The target was phosphoenolpyruvate--glycerone phosphotransferase from Streptomyces.

Target sequence: MTPLVGIVLVSHSAEIALGVKSLVEQLGCGRVVVATAGGTDDGRMGTSYSGVLDALRTADAGAGVLVLPDLGSSVLTARLVLEDHPGTHAVMADAPFVEGAVAATVTAASGADLSTVVKEAEEARHISKF

Starting minibinder, 74 residues: MRRPSRREADEMERKVERLMAEVENPVEVFALRVIRKQIRSSNPEIMRGAFELAEEYRERFRERERERERERER

Predicted starting complex, target first:
Amino acid sequence: MTPLVGIVLVSHSAEIALGVKSLVEQLGCGRVVVATAGGTDDGRMGTSYSGVLDALRTADAGAGVLVLPDLGSSVLTARLVLEDHPGTHAVMADAPFVEGAVAATVTAASGADLSTVVKEAEEARHISKF
Amino acid sequence: MRRPSRREADEMERKVERLMAEVENPVEVFALRVIRKQIRSSNPEIMRGAFELAEEYRERFRERERERERERER
């Protein structure tokens, strides 16, 4: 089995992260690992450093991990985790949270490498809602 | 691996567009728009993967429709 790029969704809300995971994981046809980190360790709004690290380890199947944060505090926490673990094959994408997750999951399912998955997730910003 | 021809890409794009018109789930419609874009990718690995994925989405849709027909007949 050729490993596929994994996806980590990072949110200030556990419910937001799990909702987006539920939307996209069936789009990967059972082949793409989508992991989430959302909320603090005590269940409040915010982002857990250890939650992000655990999600990275869960999602990494050997082809790297796309990290997709929703808002500013999620970005900061994800950045710190990646800086503290430079051997992790992971890249944070600057992409719309929902649209980027869809594009990333579909692209990962097609067998694309990490740089391609990141590019396609970021390109989702150009898809018009109207 | 042989690169799909322009004709093959045109045909697959039309199949994806027909599926987009029939699928009710808007998240799946959005995913099909991504697949349609990738059918025209200059990267042959992305293009091949998009062809394979489009066929899988089409097969899953046909399976769902057959299941719905069985349920109506009961």

All structures and shifts in binding described here were computed, and none was measured.

## Step 1: R33I+K37P

The predicted consequence of R33I+K37P was weakened binding. In the binder's second helix, R33 had grazed target I127 and S128, and K37 had formed a salt bridge with target E120. The variant could not be placed reliably on the target. Proline removes the charge and tends to disrupt helices, making it a plausible cause, although the changes were not separated. The starting design remained the incumbent.

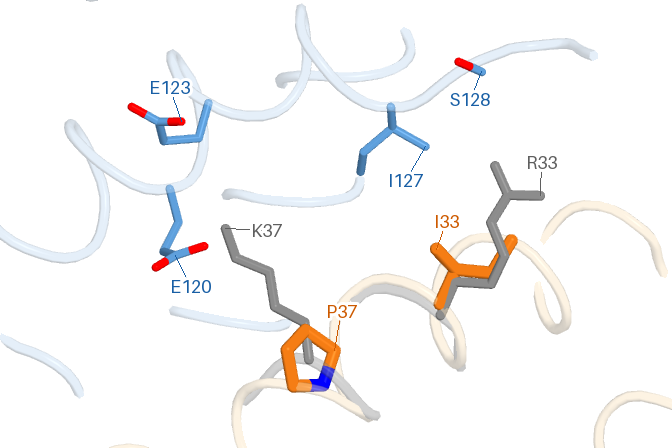
R33I+K37P near target E120, E123, I127 and S128, with old side chains gray, new ones orange and target residues blue. Dashes in these pictures mark polar contacts in a single prediction; only those that persist from model to model count as bonds in the text.

## Step 2: E28N+V34F

With E28N+V34F, predicted affinity went down, and the pair was dropped. Binder position 28, in helix 2, only brushed target L27 before and after. F34 kept valine's contacts with target A103 and V106 and also reached I127. In helix 3, binder I46 lost target T116, and binder L53 traded target V106 for C29, suggesting that the bulky ring may have shifted the fit.

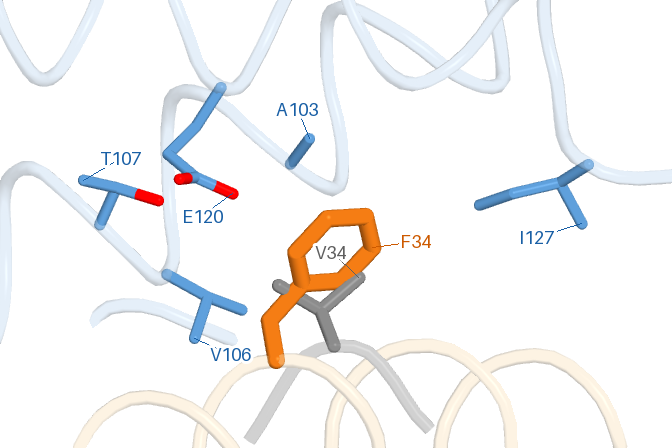
V34F among target A103, V106, T107, E120 and I127.

## Step 3: F30L

The F30L variant was predicted to bind more strongly and became the incumbent. Leucine at this helix 2 position lay against the same target residues as phenylalanine: E99, V102 and I127. The contacts therefore did not explain the gain, although a smaller, more flexible hydrophobic side chain may have fitted the patch more easily.

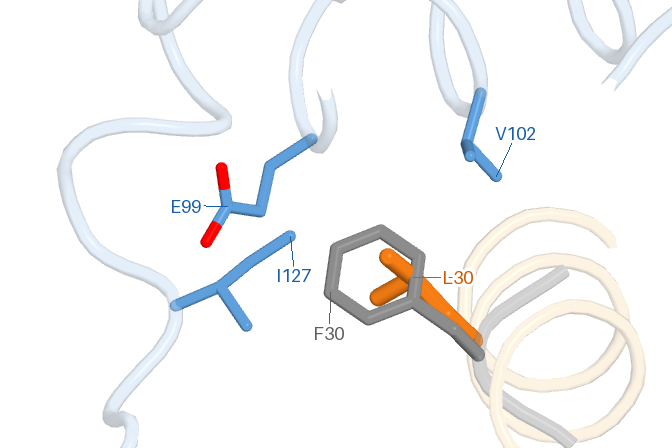
F30L against target E99, V102 and I127.

## Step 4: E45N+Y57V

E45N+Y57V greatly weakened modelled binding and was discarded. In binder helix 3, Y57 had rested on target L27 and C29 and hydrogen-bonded to the L27 backbone, whereas the short valine made no lasting contact. Binder position 45 skimmed target S110 either way. Other contacts rearranged, and new hydrogen bonds to target Q26 and S128 did not compensate. Losing tyrosine's ring and hydroxyl was the likelier cause.

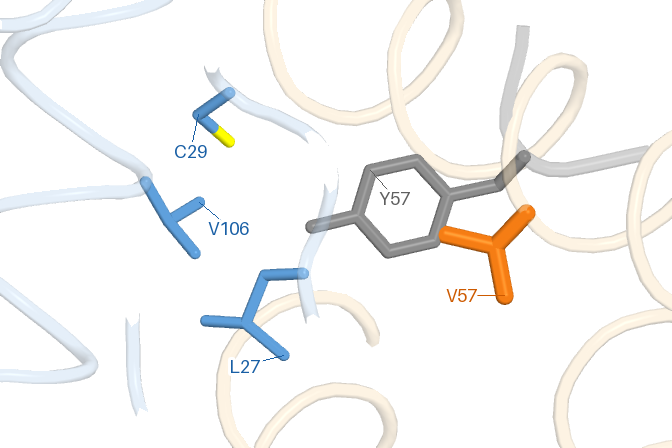
Y57V near target L27, C29 and V106.

## Step 5: K37R

Computed affinity stayed flat with K37R, so lysine was retained. Both side chains formed a salt bridge from binder helix 2 to target E120, suggesting that either long, positively charged residue suited this acidic site.

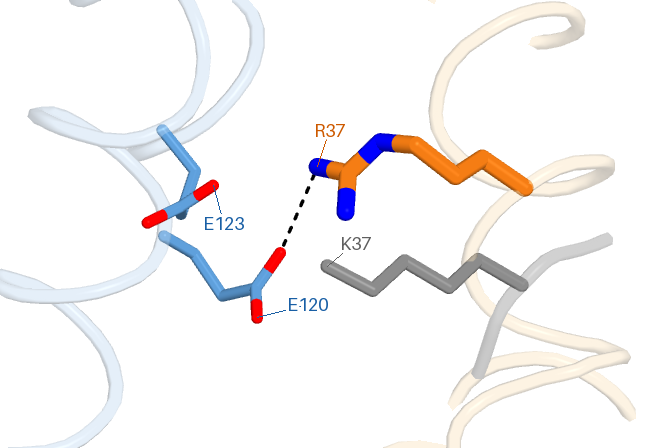
K37R beside target E120 and E123.

## Step 6: I46P+R58M

The I46P+R58M variant was expected to bind more tightly, and both changes were carried forward. Binder P46 contacted target A112, as I46 had in the incumbent, while position 58 had no stable target partner in either form. Binder L53 gained target C29, and binder Q38 lost its hydrogen bond to target T107. Proline is often tolerated near the start of a helix and may have steadied helix 3, but neither change was tested alone.

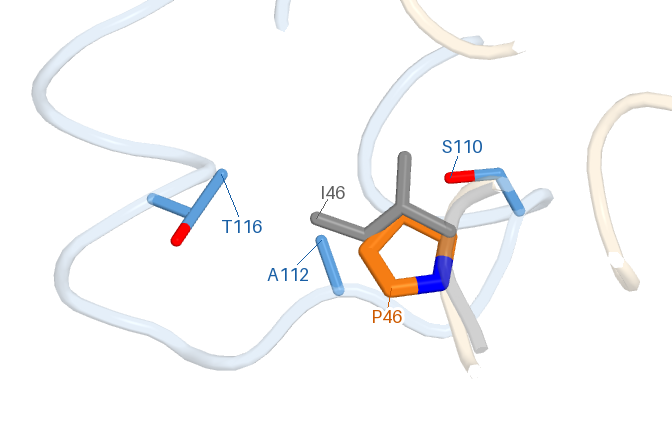
I46P near target S110, A112 and T116.

## Step 7: V34M+L53R

V34M+L53R resulted in much weaker predicted binding and was not kept. Binder V34 had sat against target A103 and V106, and binder L53 against target C29, R31, A109 and S110. No dependable bound arrangement emerged for the variant. Methionine may have crowded the first site, or arginine may have brought an unfavorable positive charge close to target R31.

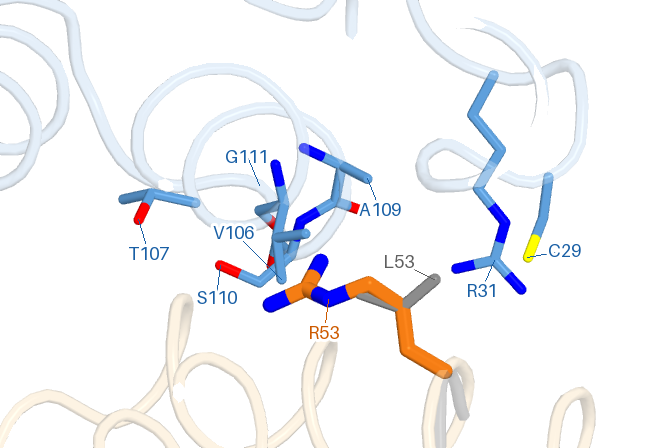
L53R, overlaid on the incumbent's pose, near target C29, R31, V106, A109 and S110.

## Step 8: E45K

Predicted affinity rose with E45K, which joined the incumbent. Glutamate, early in binder helix 3, had made only glancing contact with target S110 and G111. Lysine settled against target loop residues T2 and G111. No new salt bridge appeared, so the benefit may have come from the reach of its longer hydrocarbon chain.

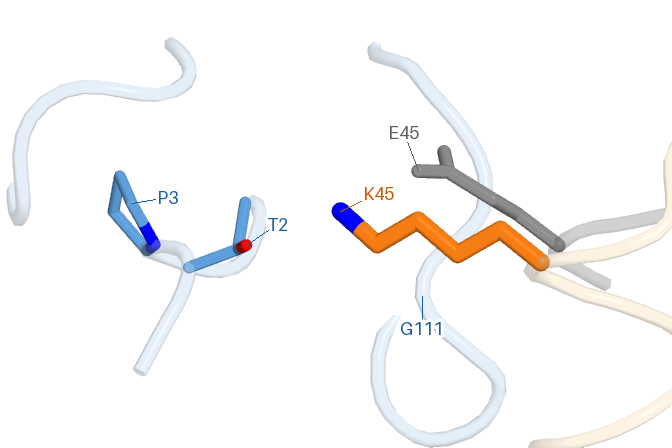
E45K beside target T2, P3 and G111.

## Step 9: V27A+I39L

The V27A+I39L variant bound more strongly in the prediction and became the incumbent. In helix 2, binder A27 kept valine's contact with target L23 but gave up target L27. Position 39 made no persistent contact before or after. Binder V34 gained target T107, and binder Q38 gained target S110. A smaller residue at 27 may have let the helix seat more closely, although an indirect effect of L39 could not be excluded.

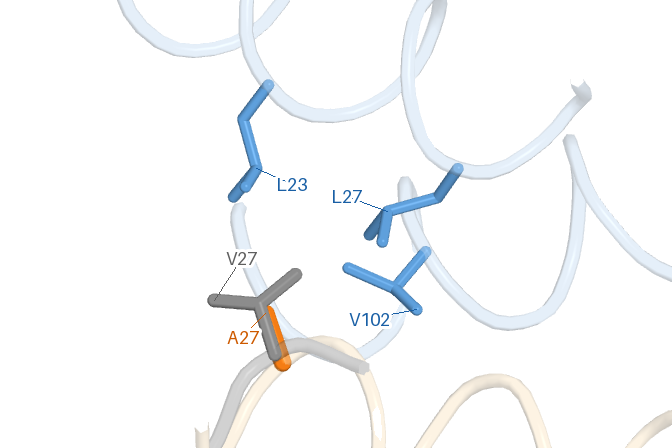
V27A near target L23, L27 and V102.

## Step 10: E11R+F51Y

E11R+F51Y approximately preserved modelled binding and was not adopted. Binder positions 11, in helix 1, and 51, in helix 3, engaged the target steadily in neither design. This was consistent with the charge reversal and added hydroxyl having little net effect.

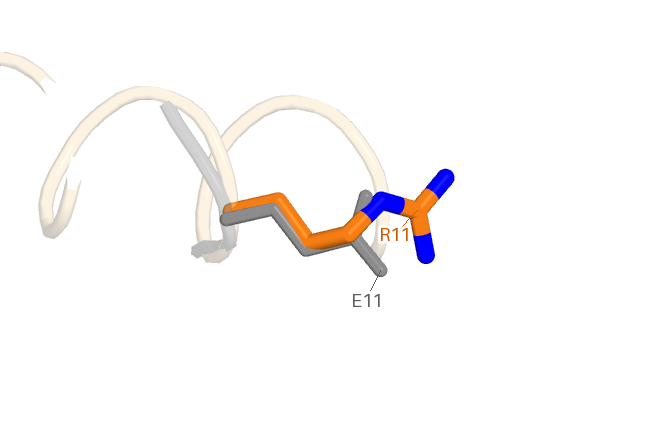
E11R, with no target residue close enough to draw.

## Step 11: Q38L+E59R

For Q38L+E59R, computed affinity was about level, and the incumbent stood. Binder Q38 had touched target S110, whereas leucine met target T107, which binder V34 no longer contacted. Position 59 in helix 3 had no regular target partner, but the salt bridge from binder E56 to target R31 disappeared. These differences were apparently minor or offsetting.

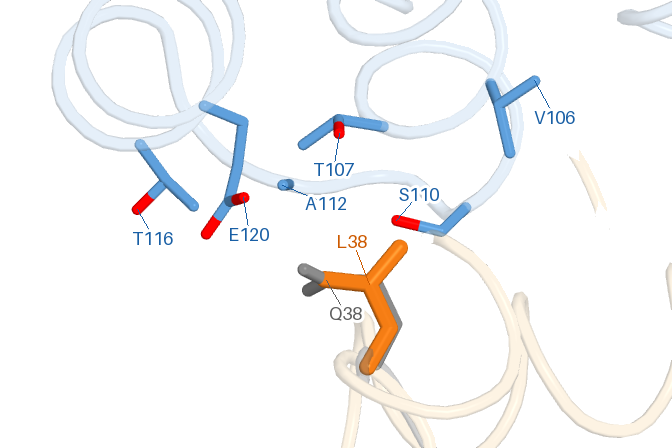
Q38L near target V106, T107, S110, A112, T116 and E120.

## Step 12: L30E+R60Y

The L30E+R60Y variant was predicted to bind far less strongly and was rejected. Binder E30 retained target I127 but lost leucine's contacts with E99 and V102, plausibly because a carboxylate suited neither the acidic neighbor nor the hydrophobic one. In helix 3, binder R60 had hydrogen-bonded to the backbone of target Q26, while tyrosine found no stable contact. Either loss could have contributed.

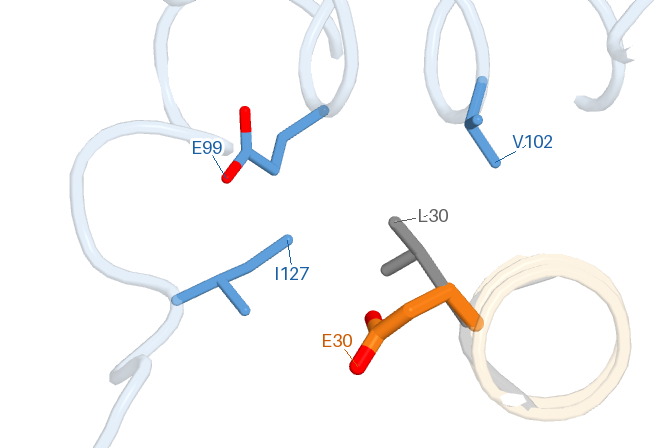
L30E beside target E99, V102 and I127.

## Step 13: Y57A

The computed consequence of Y57A was greatly weakened binding, so tyrosine stayed. Alanine lost both the packing against target L27 and C29 and the hydrogen bond to the L27 backbone. Binder Q38, E52 and L53 also lost contacts with target S110, R31 and C29, respectively. This single change supported the inference from step 4 that Y57 was an anchor, without distinguishing the roles of its ring and hydroxyl.

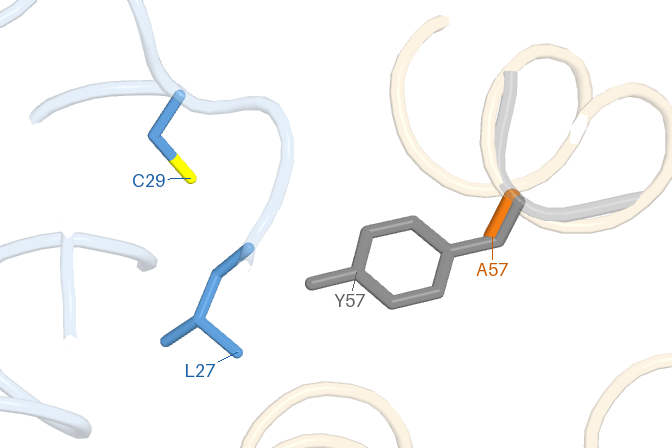
Y57A near target L27 and C29.

## Step 14: E13I+S42P

Predicted affinity scarcely moved with E13I+S42P, and neither change was retained. Binder position 13 lay in helix 1 and position 42 in the loop between helices 2 and 3. Neither held a target contact before or after, and the loop appeared to tolerate proline's rigidity.

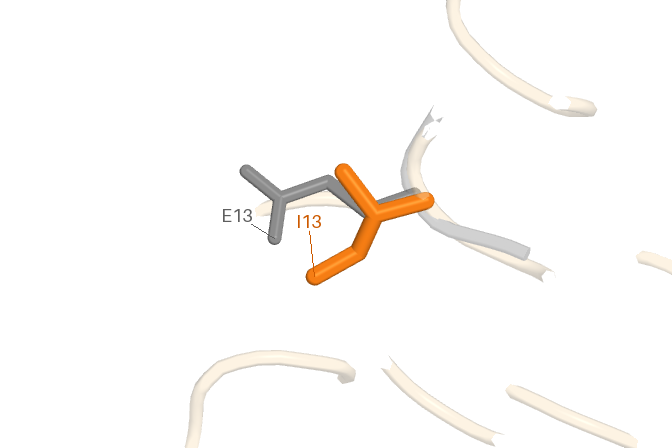
E13I, with no target residue within drawing range.

## Step 15: E59R+R74N

The E59R+R74N variant was expected to bind about as strongly as the incumbent, which was kept. Neither binder position 59 nor the terminal residue 74 consistently met the target in either form. As in step 11, binder E56 lost its salt bridge to target R31, suggesting that this pairing was dispensable.

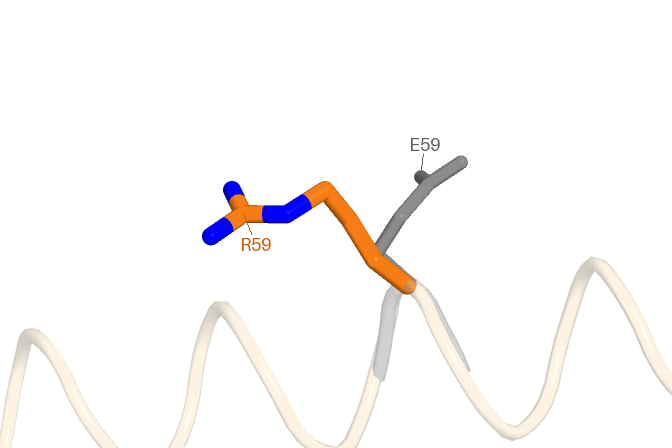
E59R, with no target residue near enough to show.

## Step 16: Q38L

Q38L alone essentially preserved predicted binding, and glutamine remained. Binder position 38 again switched from target S110 to T107, while binder V34 lost T107. Leucine thus seemed to redistribute packing along helix 2 without adding to it.

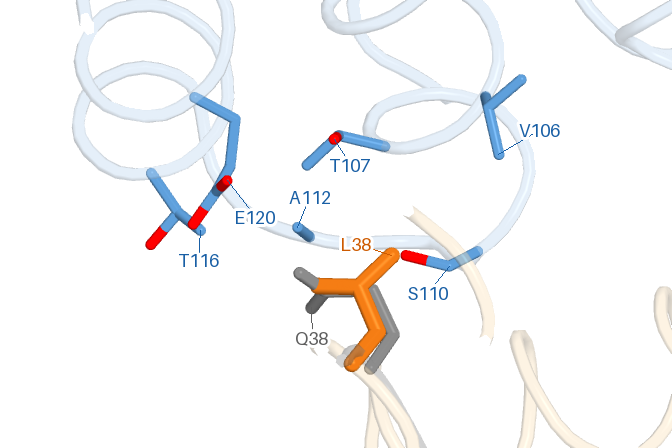
Q38L among target V106, T107, S110, A112, T116 and E120.

## Step 17: A50H

Modelled affinity fell sharply with A50H, which was discarded. Alanine in binder helix 3 had just grazed target S110, and histidine pressed against it. Binder Q38 exchanged its S110 contact for a hydrogen bond to target T107, and binder L53 gained target V106. However, binder V34 and K37 lost packing against target T107 and E120, respectively. The ring probably needed more room than was available and displaced helix 2.

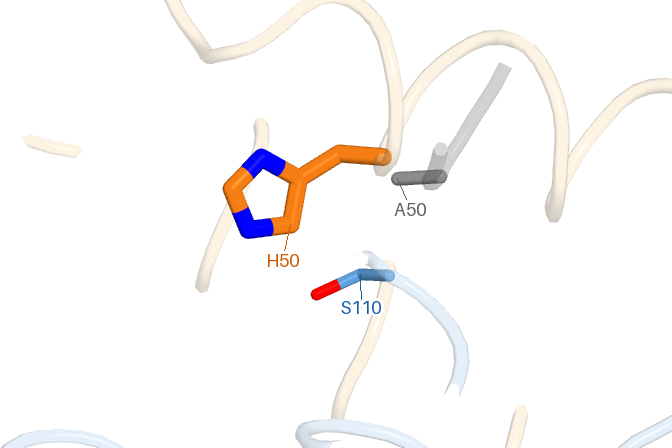
A50H beside target S110.

## Step 18: E28F+L53W

The E28F+L53W variant was predicted to bind much less strongly, leaving the incumbent in place. Binder F28 lay against target Q26 and L27, where glutamate had only brushed L27. Binder W53 kept target A109, gave up C29, R31 and S110, and gained L27, V106 and a hydrogen bond to the L27 backbone. Binder V34, K37 and Q38 lost the same packing as in step 17, suggesting that added bulk again unseated helix 2, although neither change was isolated.

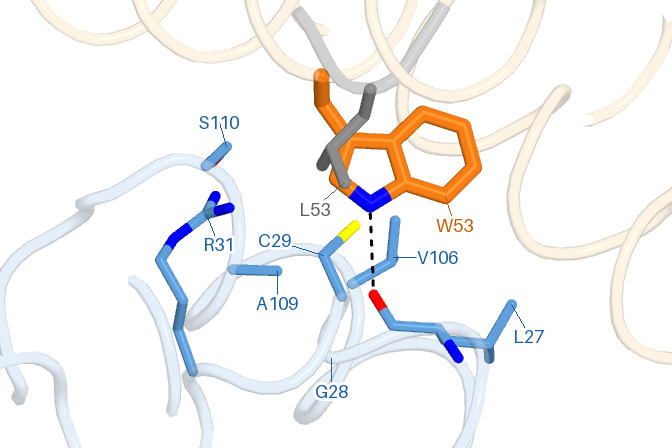
L53W among target L27, C29, R31, V106, A109 and S110.

## Final design

The best design was the incumbent from step 9, carrying V27A+F30L+I39L+E45K+I46P+R58M. It was predicted to bind far better than the starting design, with a confidently modelled interface.

Final sequence: MRRPSRREADEMERKVERLMAEVENPAEVLALRVIRKQLRSSNPKPMRGAFELAEEYMERFRERERERERERER

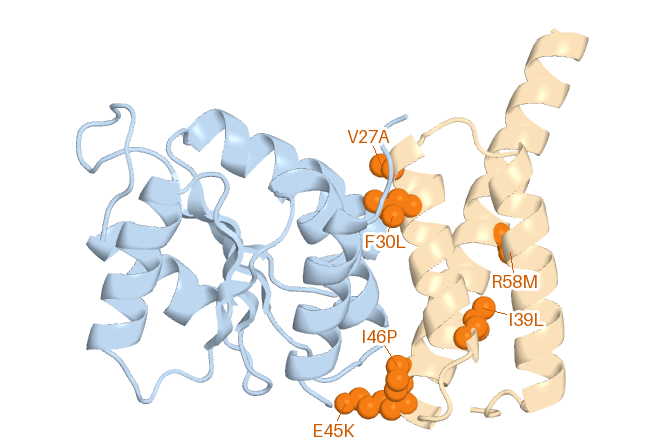
The final complex, with the target pale blue, the binder pale orange and side chains that differ from the start as orange spheres.

## What the predictions favored

Binder helices 2 and 3 carried the interface. On helix 2, the predictions favored modest hydrophobic side chains: leucine at 30 against target E99, V102 and I127, and, on evidence from paired changes, alanine at 27 against target L23 and valine at 34 against target A103, V106 and T107. Position 37 accepted lysine or arginine opposite target E120, and position 38 accepted glutamine or leucine.

On helix 3, they favored tyrosine at 57 against target L27 and C29, lysine at 45 near target G111, and a small residue at 50 facing target S110. Paired changes also supported proline at 46 beside target A112 and leucine at 53 between target C29 and A109.

The clearest things to avoid were shortening binder Y57 and enlarging A50. Variants with bulkier residues at 34 or 53, proline at 37, or glutamate at 30 together with loss of R60 were also disfavored. New contacts from a large side chain did not improve predicted binding when they came at the expense of existing packing.